Client: What is the starting design, and how does it sit on its target?

Consultant: It is a nanobody against an HTH cro/C1-type domain-containing protein from Bifidobacterium.

The target sequence is: MIKQTKLDEQSIAIADAVKAEAARVGVSGKRLAQDIGRDRNYIYERFRYEKPFDTNDLSIIAKSLGISLESLFQSATFGQQIHRAFAPTQVRAA

The nanobody starts as: QVQLVESGGGLVQVGGSLRLSCVVSGSIDFLGLVGWYRQAPGKRREMVADILNLGSTDYAGSVKGRFTISRDNAKKTSYLQMNNVKPEDTGVYYCRLTQFGSYWGQGTQVTVSS

Structure prediction before any mutation:
């Protein structure tokens, strides 16, 4: 059995978007877990990039945070674009 | 425009109860974190309770077990049920909606008398 030790780039971006949107409303991972019916370790494993959020997770997280699932994905895409734009090899003019 | 309006404040005797309401109106969905804060004369505004869209709550230690926050998303309204009130609960109570920034009401006065 091969253990997966690294999340792919998209899963990391989605986890970062969840963190960012929770932070925007001042909600800790513990509070988010409580609101969606998960234990806190479930959320923090994903925040540490140890496991991915699945689509059911993202759907109920979006409801909890008062955003659409589309907005959550747009947040993930925007974060990747910003990160790439300011990387040493990918600096872009605005 | 977005407007938060608190109501239900007033004079209440020590050990009594009071229910505050916060109605959100305008071109915004009633989503995100709703909080109640209070400010006594000469003191900083402090968090009292807040509630997430799906009902998860948090309370300041000084009010835990005495106050209950709730929300009715269909009515765009949050409630703060204040039971067994104490003199230190006196202050102006503010409603806050955090959703891509913060929106505040103008406040409602609560005065606890003996």
């Amino acid at each position: 059995m091969i253990k997966q030790t690294k999340l792919d780039e998209q899963s990391i971006a989605i986890a970062d978007a969840v963190k960012a949107e929770a932070a925007r409303v001042g909600v800790s991972g513990k509070r988010l877990a409580q609101d969606i019916g998960r234990d806190r370790n479930y959320i923090y494993e994903r925040f540490r990039y140890e496991k991915p959020f699945d689509t059911n997770d993202l759907s109920i997280i979006a409801k909890s945070l008062g955003i659409s699932l589309e907005s959550l994905f747009q947040s993930a895409t925007f974060g990747q674009q910003i990160h790439r734009a300011f990387a040493p090899t990918q600096v872009r003019a605005a | 425009q977005v407007q938060l309006v608190e109501s239900g404040g007033g004079l209440v005797q020590v050990g009594g109860s009071l229910r505050l309401s916060c109605v959100v109106s305008g071109s915004i969905d009633f989503l995100g974190l709703v909080g109640w804060y209070r400010q006594a004369p000469g003191k900083r505004r402090e968090m009292v309770a807040d509630i997430l869209n799906l009902g998860s709550t948090d309370y300041a230690g000084s009010v835990k077990g005495r106050f209950t926050i709730s929300r009715d998303n269909a009515k765009k309204t949050s409630y703060l049920q204040m039971n067994n009130v104490k003199p230190e609960d006196t202050g102006v109570y503010y409603c806050r909606l955090t959703q891509f920034g913060s929106y505040w009401g103008q406040g409602t006065q609560v005065t606890v008398s003996s």

All structures and effects on binding here are computed predictions, not laboratory measurements. Numbering runs sequentially along each chain, without an antibody scheme.

The binder's CDR2 lies against target helices: D50 forms a salt bridge with target R31, and the backbone of L54, G55 and S56 hydrogen-bonds to target D35. In CDR1, L31 rests on target G66. In CDR3, T98 meets target V25, and F100 meets target R24 and I67.

Client: Binder L52 lies against target V27, R31 and D35. What does L52F do?

Consultant: It is expected to hurt badly. The candidate has no reliable placement, perhaps because a rigid ring cannot fit where leucine does.

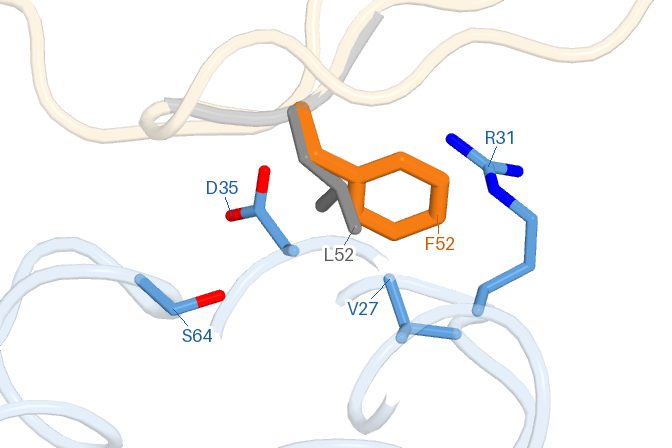
L52F near target V27, R31, D35 and S64, with the old side chain gray, the new one orange and target residues blue. Here and below, any dashes link polar atoms that lie close in one sampled model; the text goes by what most predictions agree on, which may be fewer bonds.

Client: F30, in CDR1, has no consistent contact with the target. What about F30S?

Consultant: The modelled interface improves, so this becomes the baseline. Serine only grazes target G66 and I67, and binder L31 loses its contact with G66. These contacts do not explain the gain.

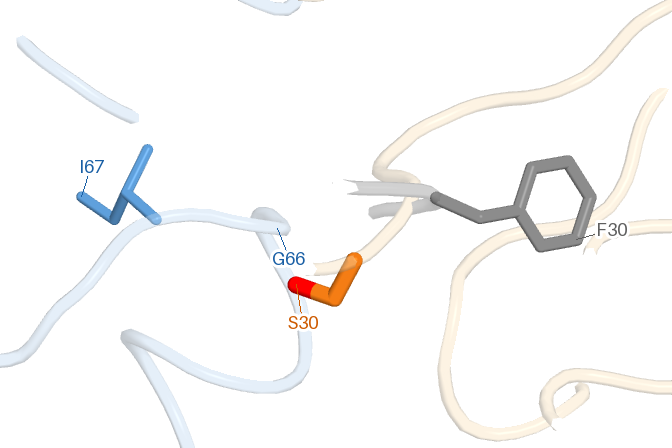
F30S near target G66 and I67.

Client: And L52T, at the leucine lying on target V27, R31 and D35?

Consultant: That is predicted to be harmful. Threonine keeps V27 and hydrogen-bonds to D35, and binder L33 gains contact with target V25. However, binder L54 and G55 lose their backbone bonds to D35, and S56 leaves target Q34. Leucine's size and shape probably keep the loop seated.

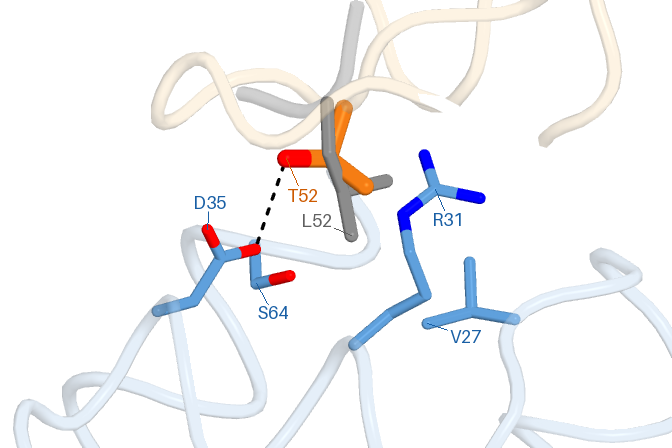
L52T near target V27, R31, D35 and S64.

Client: L33, in CDR1, just brushes target V25 and R31. How does L33F fare?

Consultant: The modelled interface deteriorates sharply, leaving no trustworthy arrangement. Light contact evidently need not mean room for a ring.

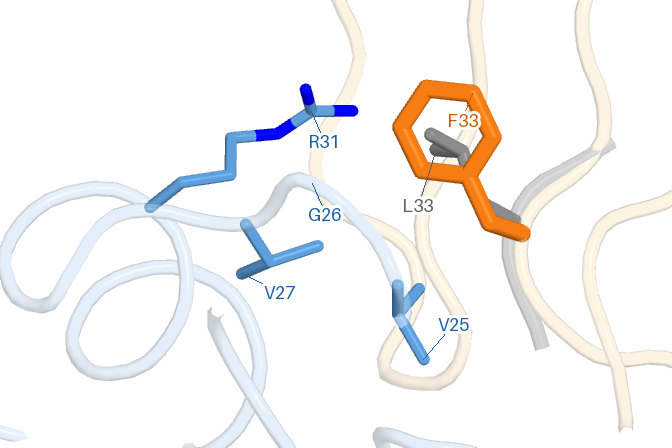
L33F near target V25, V27 and R31.

Client: T98 sits against target V25. What happens with T98F?

Consultant: It is predicted to be very harmful. The binder finds no definite position, possibly because phenylalanine is too bulky beside that valine.

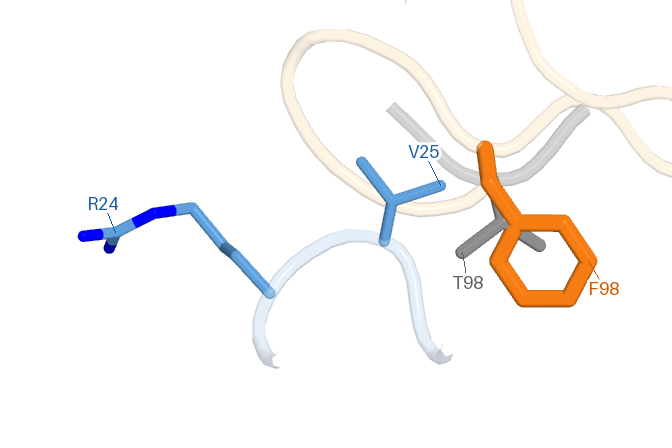
T98F near target R24 and V25.

Client: S56 hydrogen-bonds to target R31 and D35 through both backbone and side chain, and touches Q34. What about S56Q?

Consultant: Expect it to hurt greatly, as the predicted docking becomes uncertain. A longer side chain probably cannot reproduce the close bonds of serine's hydroxyl.

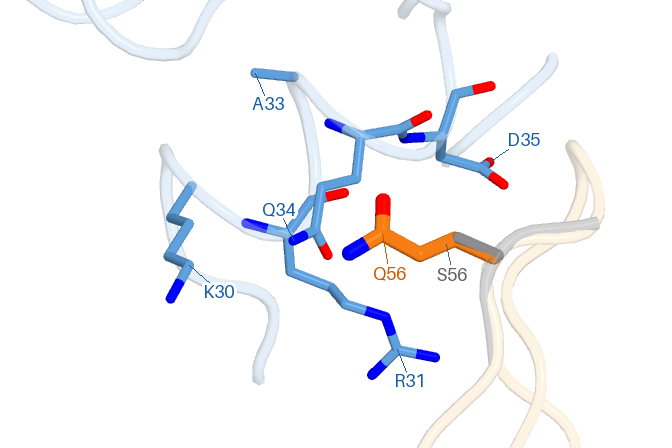
S56Q near target R31, Q34 and D35.

Client: N53, in CDR2, bonds to the backbone of target K63 and leans on K63 and S64. What does N53G do?

Consultant: It is expected to help, and joins F30S in the baseline. Glycine forms a backbone-to-backbone hydrogen bond with target S64. Removing the side chain may let the loop bend or approach more closely.

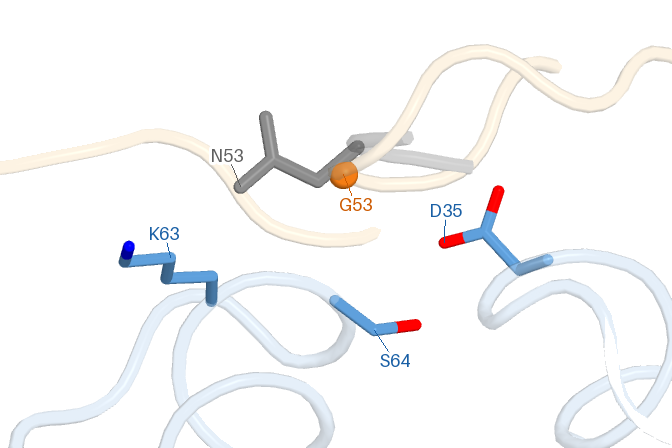
N53G near target D35, K63 and S64.

Client: F100 rests on target I67 in this baseline. How about F100R?

Consultant: This change is predicted to be helpful and is carried forward. Arginine keeps the I67 contact, makes a salt bridge with target E21 and hydrogen-bonds to the backbone of target S71. Those gains seem to outweigh having the like charge of target R24 nearby.

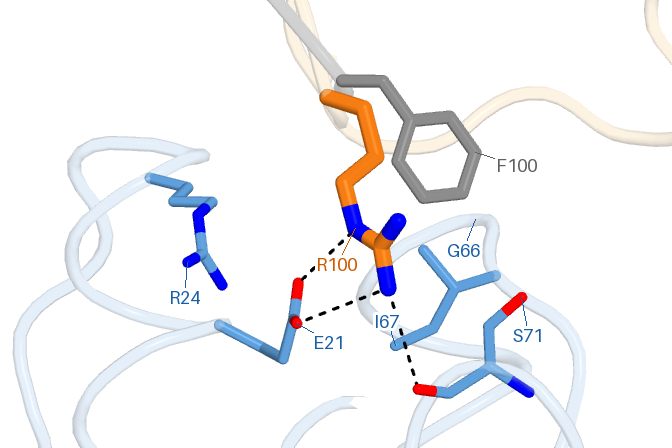
F100R near target E21, R24, I67 and S71.

Client: What if S56, with its bonds to target R31 and D35, undergoes S56D?

Consultant: The modelled interface deteriorates severely, and no dependable complex emerges. Aspartate may be repelled by D35, but neutral glutamine also fares badly, so losing the small hydroxyl side chain is the likelier shared cause.

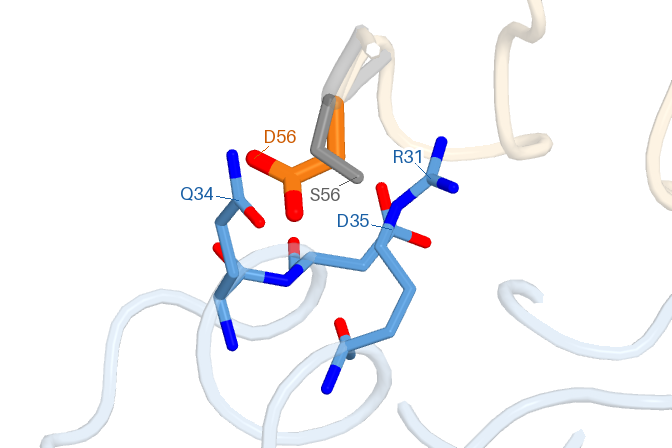
S56D near target R31, Q34 and D35.

Client: G53 has that backbone bond to target S64. What does G53I give?

Consultant: A large predicted harm, with the binder's placement left in doubt. Branched isoleucine probably obstructs the close approach or bend that glycine permits.

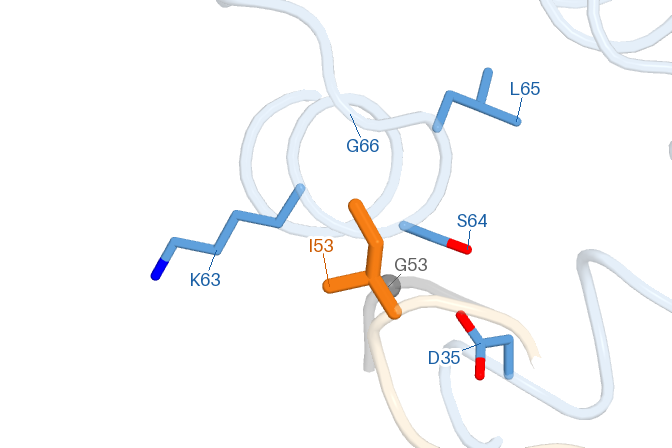
G53I near target D35, K63 and S64.

Client: G55 bonds through its backbone to target D35. What about G55S?

Consultant: It is expected to hurt considerably, and yields no convincing pose. The loop may need a backbone shape here that glycine adopts most easily.

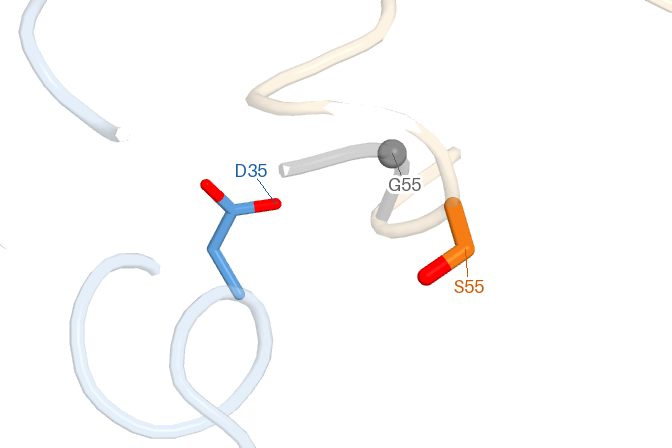
G55S near target D35.

Client: G32, in CDR1, skims target S64, L65 and G66. How does G32Q do?

Consultant: It is predicted to be strongly harmful. Glutamine contacts G66 and bonds to its backbone, and binder L54 reaches target K63. But binder Q99 loses its own bond to the G66 backbone, and R100 loses its salt bridge with target E21. The added bulk seems to displace neighbouring contacts.

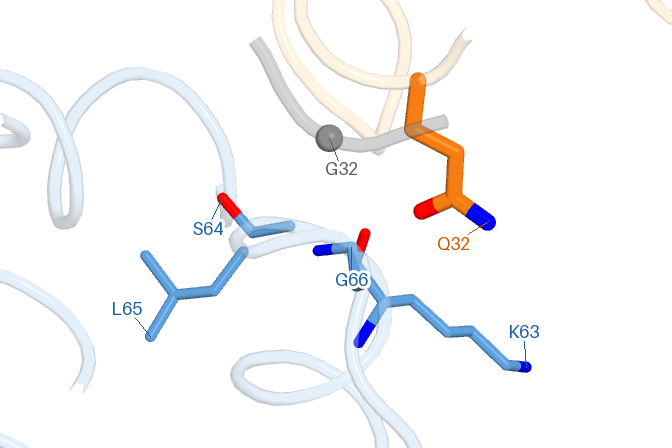
G32Q near target K63, S64, L65 and G66.

Client: L33 now lies against target V25. What follows from L33W?

Consultant: The modelled interface deteriorates markedly. Tryptophan still meets V25, and binder D58 gains a salt bridge with target R31, but S56 loses its side-chain bond to target D35 and R100 parts from target E21. As with phenylalanine, the ring is probably too large.

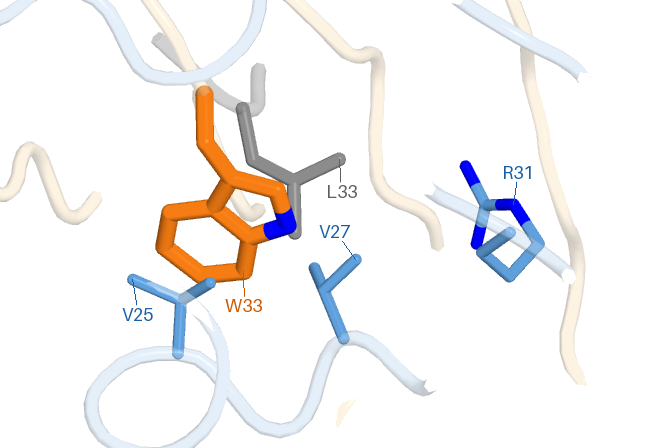
L33W near target V25, V27 and R31.

Client: T57, in CDR2, makes only glancing contact with target R31 and Q34. And T57D?

Consultant: That is expected to hurt a great deal, leaving the binding arrangement unresolved. Such faint contacts do not explain why.

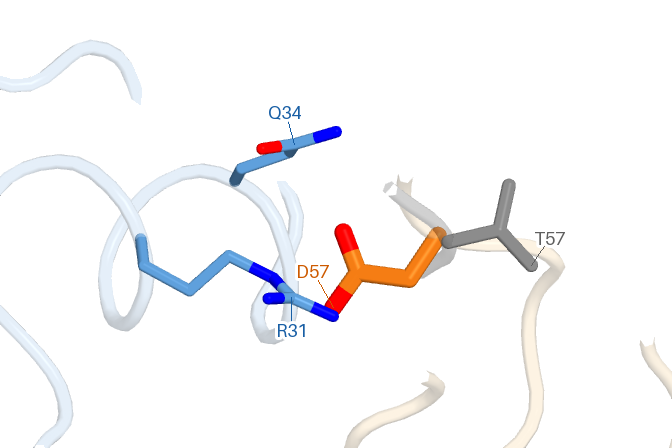
T57D near target R31 and Q34.

Client: L54 nestles against target D35, I36, I60 and S64, with a backbone bond to D35. What does L54T do?

Consultant: It is predicted to be highly harmful. The binder sits differently, with threonine touching Q34 and D35 and bonding to D35 through backbone and side chain. Leucine's nonpolar fit against I36 and I60 probably anchors the baseline pose.

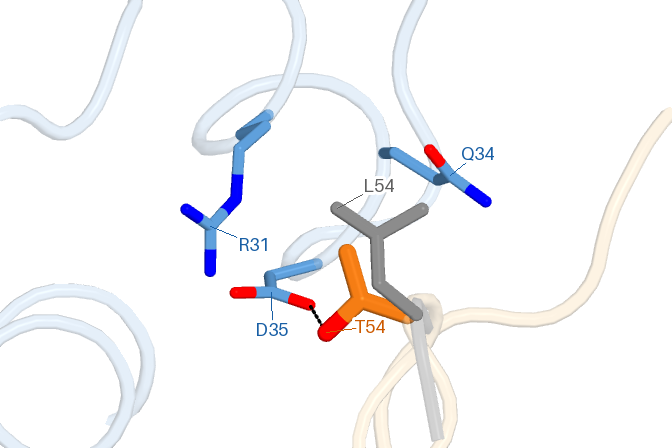
L54T near target R31, Q34 and D35.

Client: What about G32A, where glycine skims target S64, L65 and G66?

Consultant: The modelled interface deteriorates, though less than with glutamine. Alanine touches target V25 and L65, binder S30 bonds to the G66 backbone, and L54 meets target K63. Binder L33 loses V25, however, suggesting that even a methyl group shifts the loop.

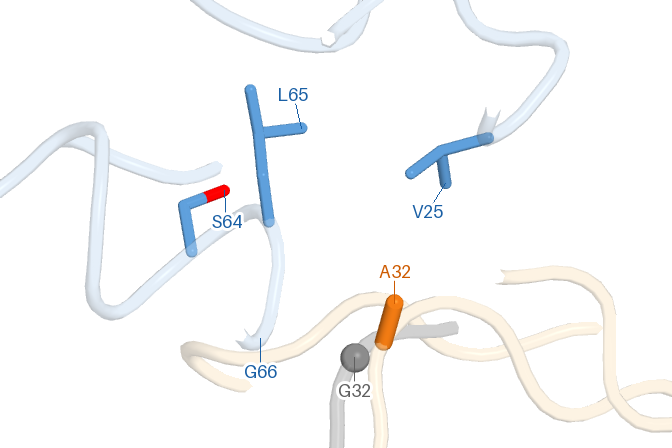
G32A near target V25, S64, L65 and G66.

Client: And L54F, at the leucine against target D35, I36, I60 and S64?

Consultant: It is expected to hurt substantially. The pose shifts, and phenylalanine lies on target R31, keeping the backbone bond to D35 but leaving I36 and I60. The site seems to need leucine's shape as well as its nonpolar character.

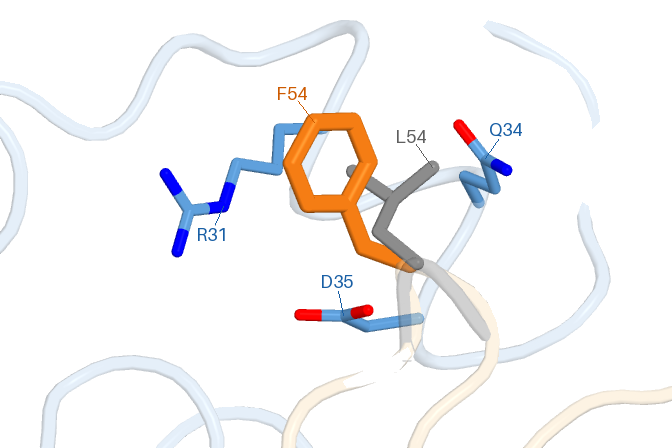
L54F near target R31, Q34 and D35.

Client: Which design comes out best overall?

Consultant: The one combining F30S, N53G and F100R. Its modelled interface is confident and far better than the starting one.

Its sequence is: QVQLVESGGGLVQVGGSLRLSCVVSGSIDSLGLVGWYRQAPGKRREMVADILGLGSTDYAGSVKGRFTISRDNAKKTSYLQMNNVKPEDTGVYYCRLTQRGSYWGQGTQVTVSS

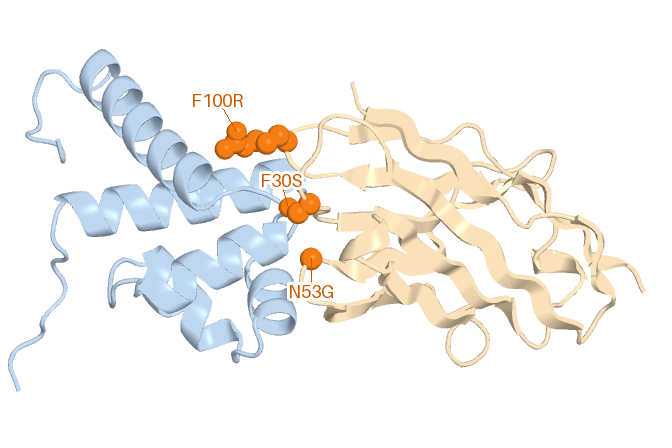
The final complex, with the target pale blue, the binder pale orange and side chains that differ from the start as orange spheres.

Client: So what does this target want from a binder?

Consultant: The predictions favor a closely fitted CDR2. Binder D50 pairs with target R31, leucines at 52 and 54 supply the packing, glycines at 53 and 55 offer backbone bonds to target S64 and D35, and a small serine at 56 bonds to target R31 and D35.

Elsewhere in the binder, they favor serine over phenylalanine at 30, glycine at 32, and the moderate side chains of L33 and T98 against target V25. Q99 bonds to target G66, while a long, positive arginine at 100 reaches target E21 and still covers I67.

They disfavor aromatic rings at binder positions 33, 52, 54 and 98, threonine in place of either CDR2 leucine, side chains at those glycines, glutamine at 56, and aspartate at 56 or 57. A new contact is a poor trade when it disturbs the bonds to target D35 or E21.